# Reshaping a minibinder against an Icd-like protein

The target was a host cell division inhibitor Icd-like protein from Erwiniaceae, possibly a single domain of it.

Target sequence: MKMTQCKKHSLYVWRFGTTRIDDERETIKPQTVIAHTEHEARSSLDDYICYFAGKRPASPAEISTYQ

Starting minibinder, 93 residues: MKKKLSLKTLLKALKLLIELAIEEGGAEEFDPKPDILEELGEKISKKKVKKARKLFDIITEELNKNGGKKTEKRQKAIDELYSIIEKVIKENQ

Computed backbone of the complex, before any changes:
Amino acid sequence: MKMTQCKKHSLYVWRFGTTRIDDERETIKPQTVIAHTEHEARSSLDDYICYFAGKRPASPAEISTYQ
Amino acid sequence: MKKKLSLKTLLKALKLLIELAIEEGGAEEFDPKPDILEELGEKISKKKVKKARKLFDIITEELNKNGGKKTEKRQKAIDELYSIIEKVIKENQ
Repeated sequence: MKMTQCKKHSLYVWRFGTTRIDDERETIKPQTVIAHTEHEARSSLDDYICYFAGKRPASPAEISTYQ
Repeated sequence: MKKKLSLKTLLKALKLLIELAIEEGGAEEFDPKPDILEELGEKISKKKVKKARKLFDIITEELNKNGGKKTEKRQKAIDELYSIIEKVIKENQ
């Protein structure tokens, strides 16, 4: 369907401030994820609490690394 | 299960997100507002949340408008936003 047809177009680099769910120190670290949607990006970081900070279109080089 | 972060940690997260946006020159979409403001609203008064939302809007607009270039308006908004949260942290000790 559309999800399986969403290949390398409309890919974004999603930026989050994150902390591990089990991190008692509550250290905040930046992370980025290449994904089509915010939901996909957050799902790849399910061990983390994520605060959305922004997105930008993925570069051609970044698109080529997306699986 | 969802861990609720302390107000001190939320302030650290906010500072990190703003620093990242400044370094990127106003990322295509800088908007930490949905996540952080929701969690902040659970810890501070509605009046202070409303003020924080206004300050976030100013910061976001300045970053997007000026490509990350520093302006006095942006810096004053950042300072005031951090001060609101720091004051509540002191009051809650």

The site lay mostly on the target's strands, where Ile28, Pro30, Ile49, Tyr51 and Ala53 offered a largely nonpolar surface, bordered by charged residues such as Arg15, Glu26, Arg42 and Lys55. The binder met it with its first two helices and neighbouring loops.

All structures and binding outcomes here were computed, not measured. Each mutant was built from the best design so far, called the baseline, and compared with it.

## 1. Positions 9, 13, 16 and 35

Once the binder had glutamate in place of Thr9, Leu16 and Asp35, plus leucine in place of Ala13, its predicted interaction with the target weakened.

The mutant could not be placed reliably, leaving only the old contacts as clues. Thr9 had hydrogen-bonded to target Glu26, while Ala13 and Leu16 had rested against target Ile28. Charge repulsion and crowding were both plausible, but no single change could be blamed.

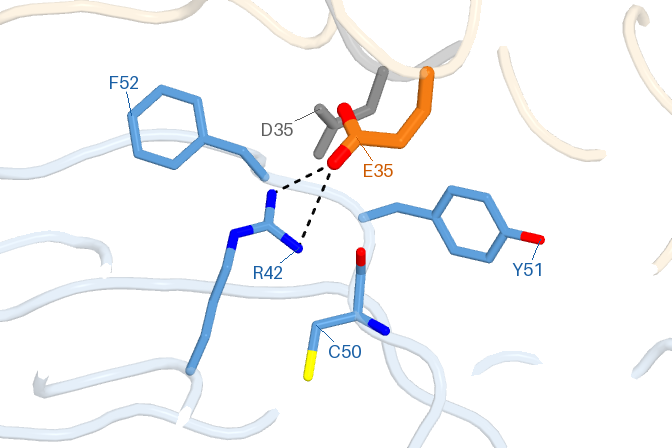
Glutamate (orange) in place of binder Asp35 (gray), with target Arg42, Tyr51 and Phe52 in blue. The close-ups each come from a single predicted structure, whose polar contacts are dashed; some don't hold up in repeat predictions, and the text doesn't count them.

## 2. Positions 3, 5, 24 and 28

Asparagine in place of Lys3, tyrosine in place of Leu5, aspartate in place of Glu24 and arginine in place of Glu28: predicted binding fell below the baseline.

Binder Leu5 had nestled among target Thr19, Glu26, Ile49 and Tyr51, where tyrosine may have been too bulky. With several changes and no trustworthy structure, that remained a guess.

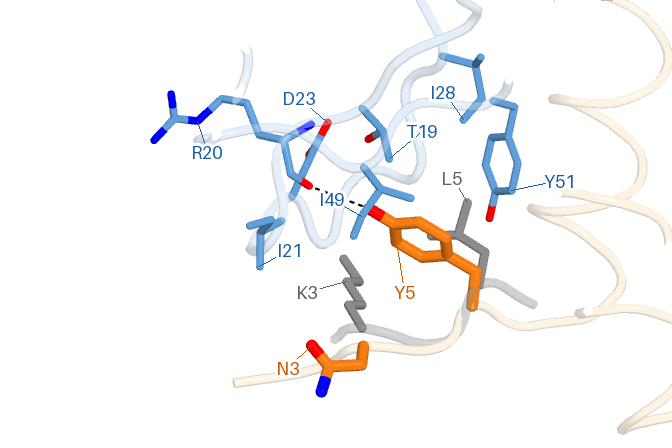
Tyrosine in place of Leu5 and asparagine in place of Lys3, near target Thr19, Asp23, Ile49 and Tyr51.

## 3. Position 31

Carrying asparagine in place of Asp31, the binder was expected to bind about as well as the baseline.

This loop residue only grazed target Phe52 and Ala53, and asparagine stayed similarly peripheral while also brushing Gly54. Its charge apparently mattered little.

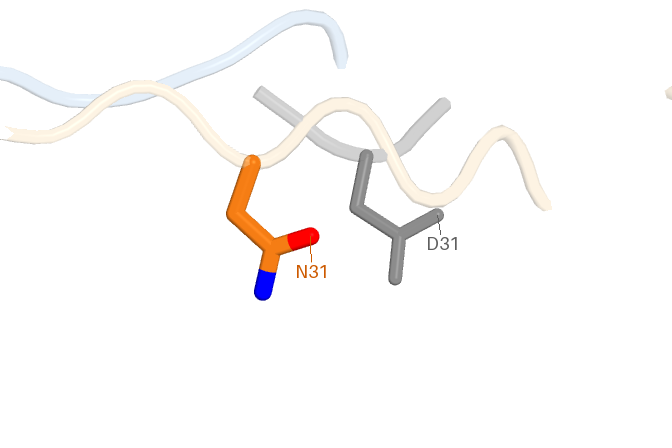
Asparagine in place of Asp31, with the old binder laid onto the new pose and no target residue near enough to draw.

## 4. Positions 3, 5, 29 and 39

Against the baseline, glutamate in place of Lys3, asparagine in place of Leu5, arginine in place of Glu29 and serine in place of Glu39 were predicted to make a poorer binder.

How it sat on the target was unclear. Polar asparagine may have suited Leu5's greasy niche badly, and serine may have been too short to keep Glu39's hydrogen bond to target Tyr51.

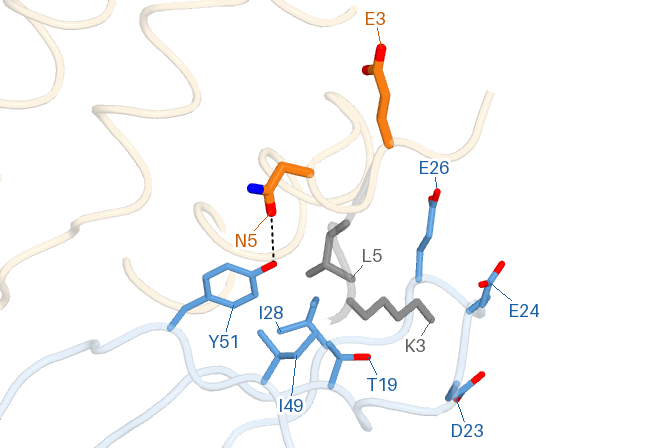
Asparagine in place of Leu5 and glutamate in place of Lys3, near target Asp23, Glu26, Ile49 and Tyr51.

## 5. Position 24

With arginine in place of Glu24, the modelled interaction stayed essentially unaltered.

Glu24, on the binder's first helix, had formed a salt bridge with target Arg15. Arginine merely skimmed target Arg15 and Lys55, suggesting that the bridge was dispensable in this design.

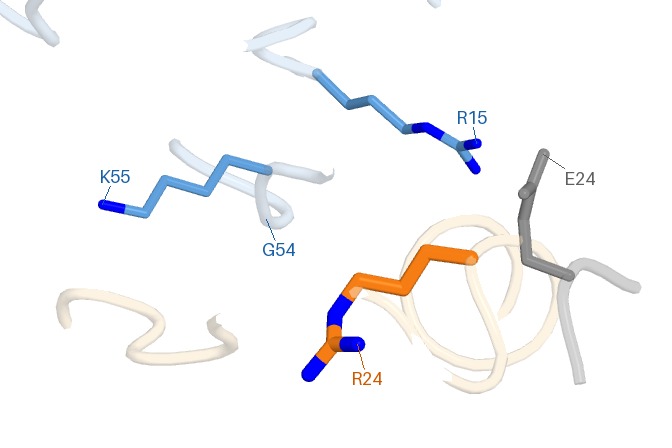
Arginine in place of Glu24, beside target Arg15, Gly54 and Lys55.

## 6. Position 29

Serine in place of Glu29: computed binding was level with the baseline.

The binder's loop lost its salt bridge to target Lys55, leaving faint contact with Phe52, Gly54 and Lys55. Charge pairs often contribute little when water competes for both partners, which may have applied here.

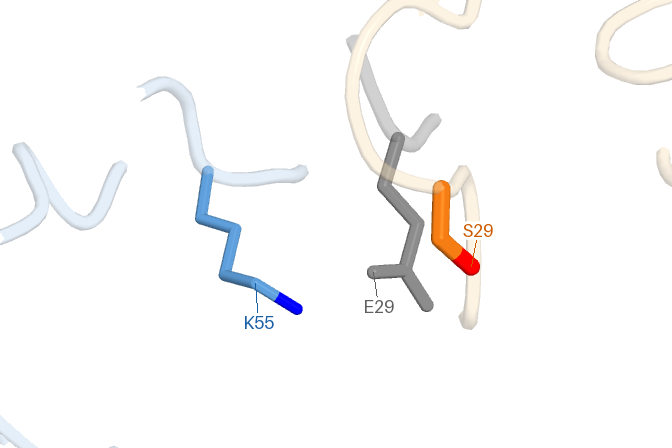
Serine in place of Glu29, beside target Lys55.

## 7. Position 39

Carrying isoleucine in place of Glu39, the binder was predicted to be weaker than the baseline.

Glu39, on the second helix, had leaned against target Tyr51 and hydrogen-bonded to it. Isoleucine's side chain cannot make that bond, and the mutant had no convincing bound arrangement. Because this change stood alone, it suggested that Tyr51 favored a hydrogen-bonding partner here.

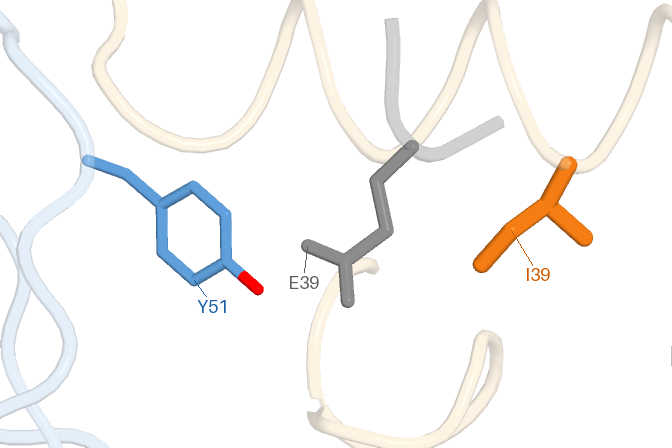
Isoleucine in place of Glu39, laid onto the earlier design's pose beside target Tyr51.

## 8. Positions 3, 30, 35 and 39

Relative to the baseline, tryptophan in place of Lys3 and Phe30, with proline in place of Asp35 and Glu39, was predicted to leave a poorer binder.

Asp35 had paired with target Arg42, and Glu39 with target Tyr51. The prolines removed both acids and may have distorted the second helix, although no dependable structure emerged and the tryptophans could also have contributed.

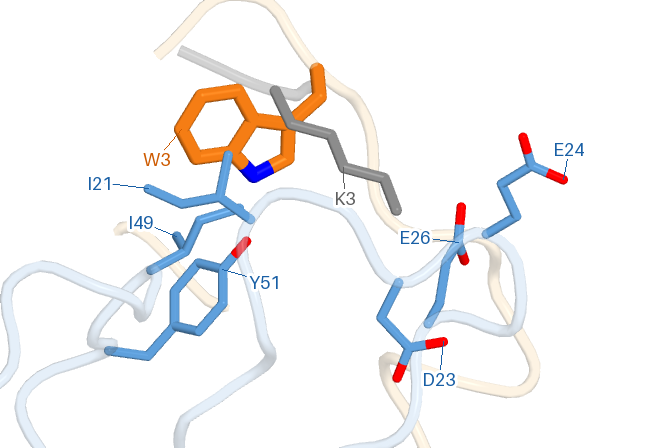
Tryptophan in place of Lys3, near target Ile21, Asp23 and Ile49.

## 9. Position 9

Once methionine stood in place of Thr9, the predicted interaction persisted much as before.

This first-helix residue still lay against target Glu26 and Ile28 and now reached Thr27. However, the hydrogen bonds from binder Thr9 and Ser6 to Glu26 disappeared. Extra packing may have offset that loss.

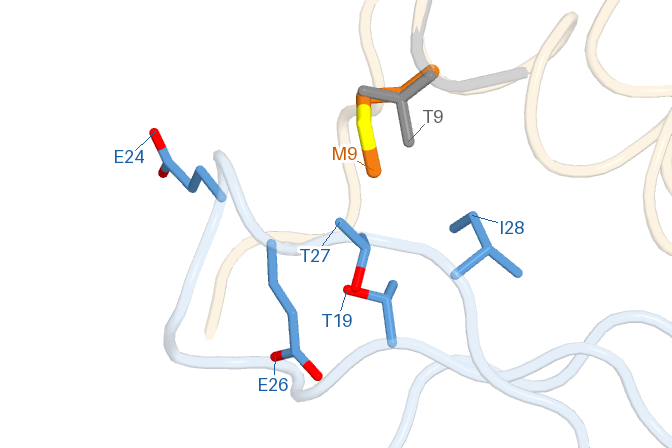
Methionine in place of Thr9, beside target Glu26, Thr27 and Ile28.

## 10. Positions 5, 6, 9 and 39

Tyrosine in place of Leu5, asparagine in place of Ser6, aspartate in place of Thr9 and valine in place of Glu39: predicted binding dropped.

The new contacts were uncertain. Both Ser6 and Thr9 had offered hydroxyls to target Glu26, which aspartate might instead repel. Valine, like isoleucine earlier, had no polar group for target Tyr51.

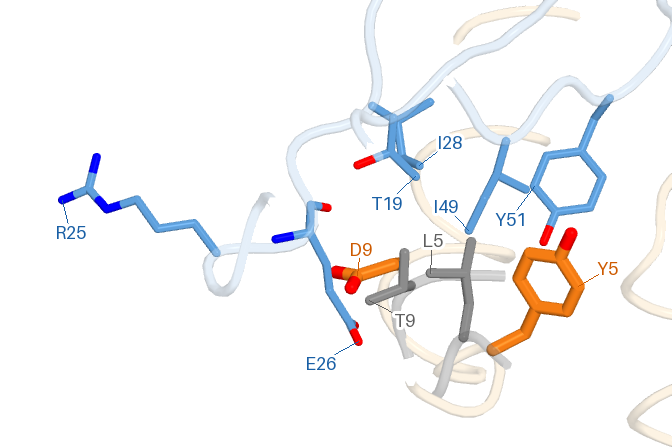
Tyrosine in place of Leu5 and aspartate in place of Thr9, laid onto the earlier pose near target Glu26, Ile28, Ile49 and Tyr51.

## 11. Position 28

Carrying aspartate in place of Glu28, the binder was expected to be little different from the baseline.

This loop residue exchanged contact with target Pro57 for a hydrogen bond between its own backbone and that of target Lys55, apparently an even trade. The starting design remained the baseline.

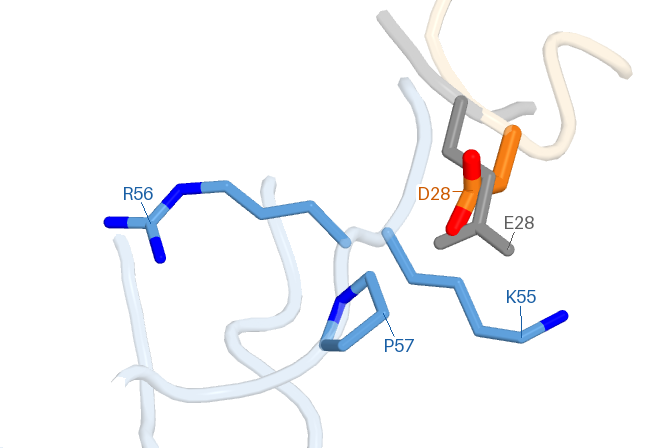
Aspartate in place of Glu28, beside target Lys55, Arg56 and Pro57.

## 12. Position 28 again

Against the baseline, methionine in place of Glu28 was predicted to make a far better binder.

Where glutamate had touched target Pro57, methionine settled against target Arg15, Ala53, Gly54 and Lys55. Binder Glu24 also gained a salt bridge to target Arg56. A flexible, nonpolar side chain probably covered this patch without the cost of stripping water from an acid such as glutamate or aspartate. This mutant became the baseline.

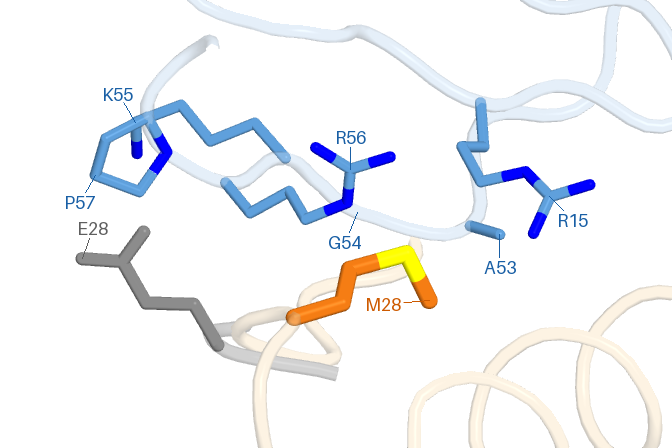
Methionine in place of Glu28, with target Arg15, Ala53, Gly54, Lys55, Arg56 and Pro57.

## 13. Position 35

With glutamate in place of Asp35, the computed interaction held roughly steady.

In the new baseline, Asp35 only just reached target Arg42. The longer glutamate formed a salt bridge with it and touched target Tyr51, so the contacts did not explain the lack of gain. The change was not kept.

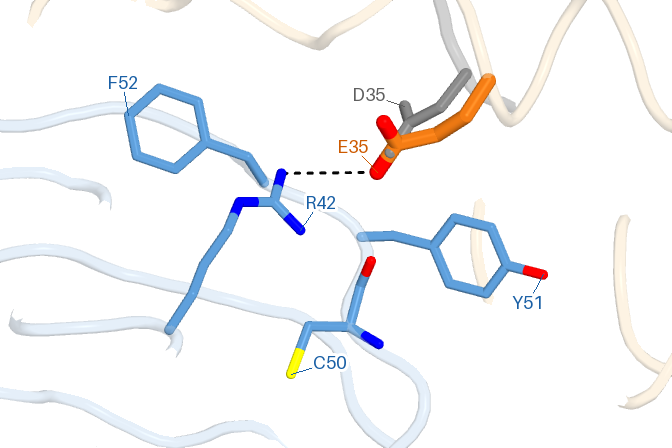
Glutamate in place of Asp35, beside target Arg42, Tyr51 and Phe52.

## 14. Positions 5, 24, 29 and 39

Phenylalanine in place of Leu5, leucine in place of Glu24, lysine in place of Glu29 and glutamine in place of Glu39: predicted binding fell far below the baseline.

Leucine could not keep Glu24's salt bridges to target Arg15 and Arg56, lysine may have repelled target Lys55, and phenylalanine may have overfilled Leu5's niche. The complex was too uncertain to check these ideas.

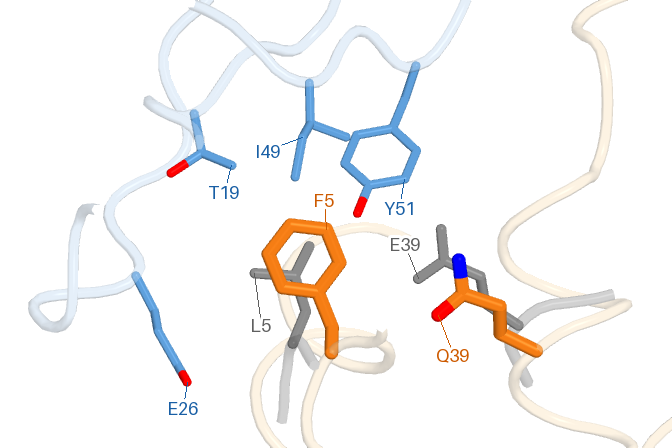
Phenylalanine in place of Leu5 and glutamine in place of Glu39, near target Thr19, Glu26, Ile49 and Tyr51.

## 15. Positions 3, 5, 24 and 33

Carrying isoleucine in place of Lys3, tryptophan in place of Leu5, tyrosine in place of Glu24 and arginine in place of Lys33, the binder was predicted to be much weaker than the baseline.

No reliable placement emerged. Again, a large ring replaced Leu5 and the acid facing target Arg15 and Arg56 vanished. Either could have hurt, as could disturbing Lys33's salt bridge to target Glu38.

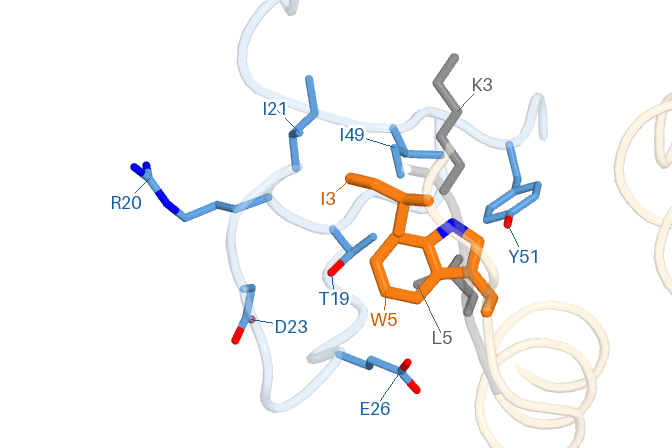
Tryptophan in place of Leu5 and isoleucine in place of Lys3, near target Thr19, Ile21, Ile49 and Tyr51.

## 16. Positions 20, 35, 39 and 87

Against the baseline, isoleucine in place of Leu20, glutamate in place of Asp35 and Lys87, and aspartate in place of Glu39 were predicted to make a better binder.

On the first helix, Ile20 kept contact with target Arg15 and Ala53 but lost Pro30. Binder Glu35 bridged to target Arg42, touched Tyr51 and hydrogen-bonded to Phe52's backbone. Binder Asp39 preserved the bond to Tyr51, while Glu87, on the fourth helix, made no lasting target contact. Glu35 alone had made little difference, and no individual change could be credited. All four were kept.

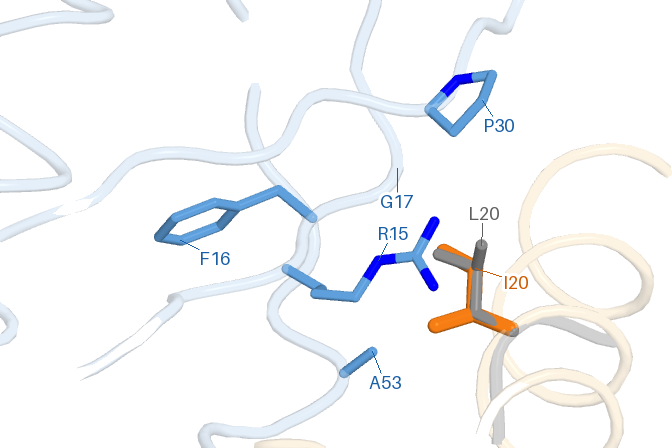
Isoleucine in place of Leu20, beside target Arg15, Pro30 and Ala53.

## What this target wants from a binder

Mutant 16, which also inherited Met28, was the best design overall. It had a confidently modelled interface and was predicted to bind far better than the start.

Final sequence: MKKKLSLKTLLKALKLLIEIAIEEGGAMEFDPKPEILEDLGEKISKKKVKKARKLFDIITEELNKNGGKKTEKRQKAIDELYSIIEEVIKENQ

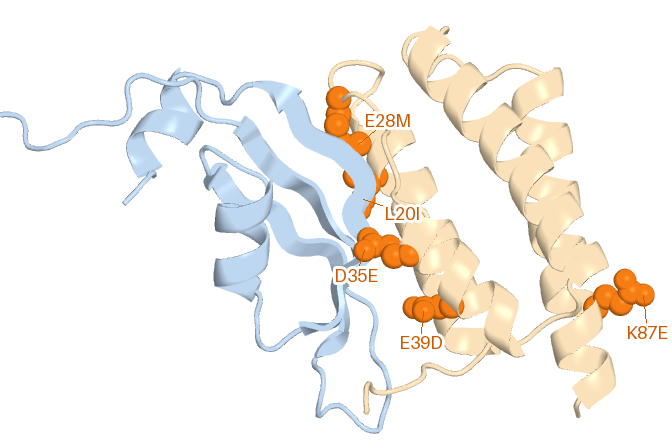
The final complex, with the target pale blue, the binder pale orange and side chains that differ from the start as orange spheres.

The predictions most clearly favored methionine over an acid at binder position 28, lying against target Arg15 and the stretch from Ala53 to Arg56. At position 39, they favored a hydrogen-bonding partner for target Tyr51, a role that glutamate and aspartate both filled.

Binder Leu5, Ala13, Leu16, Leu17, Ile20, Phe30 and Ile36 supplied nonpolar cover for the target's strands. Around them, Ser6 and Thr9 bonded to target Glu26, Lys33 paired with target Glu38, and acids at 23, 24 and 35 met target arginines. Some of these polar contacts looked negotiable, since single changes at 9, 24 and 35 barely moved predicted binding.

The predictions argued against isoleucine at 39. They also cautioned against aromatic or polar residues at 5, acids at 9 and 16, and prolines in the second helix, though those warnings came only from combined changes.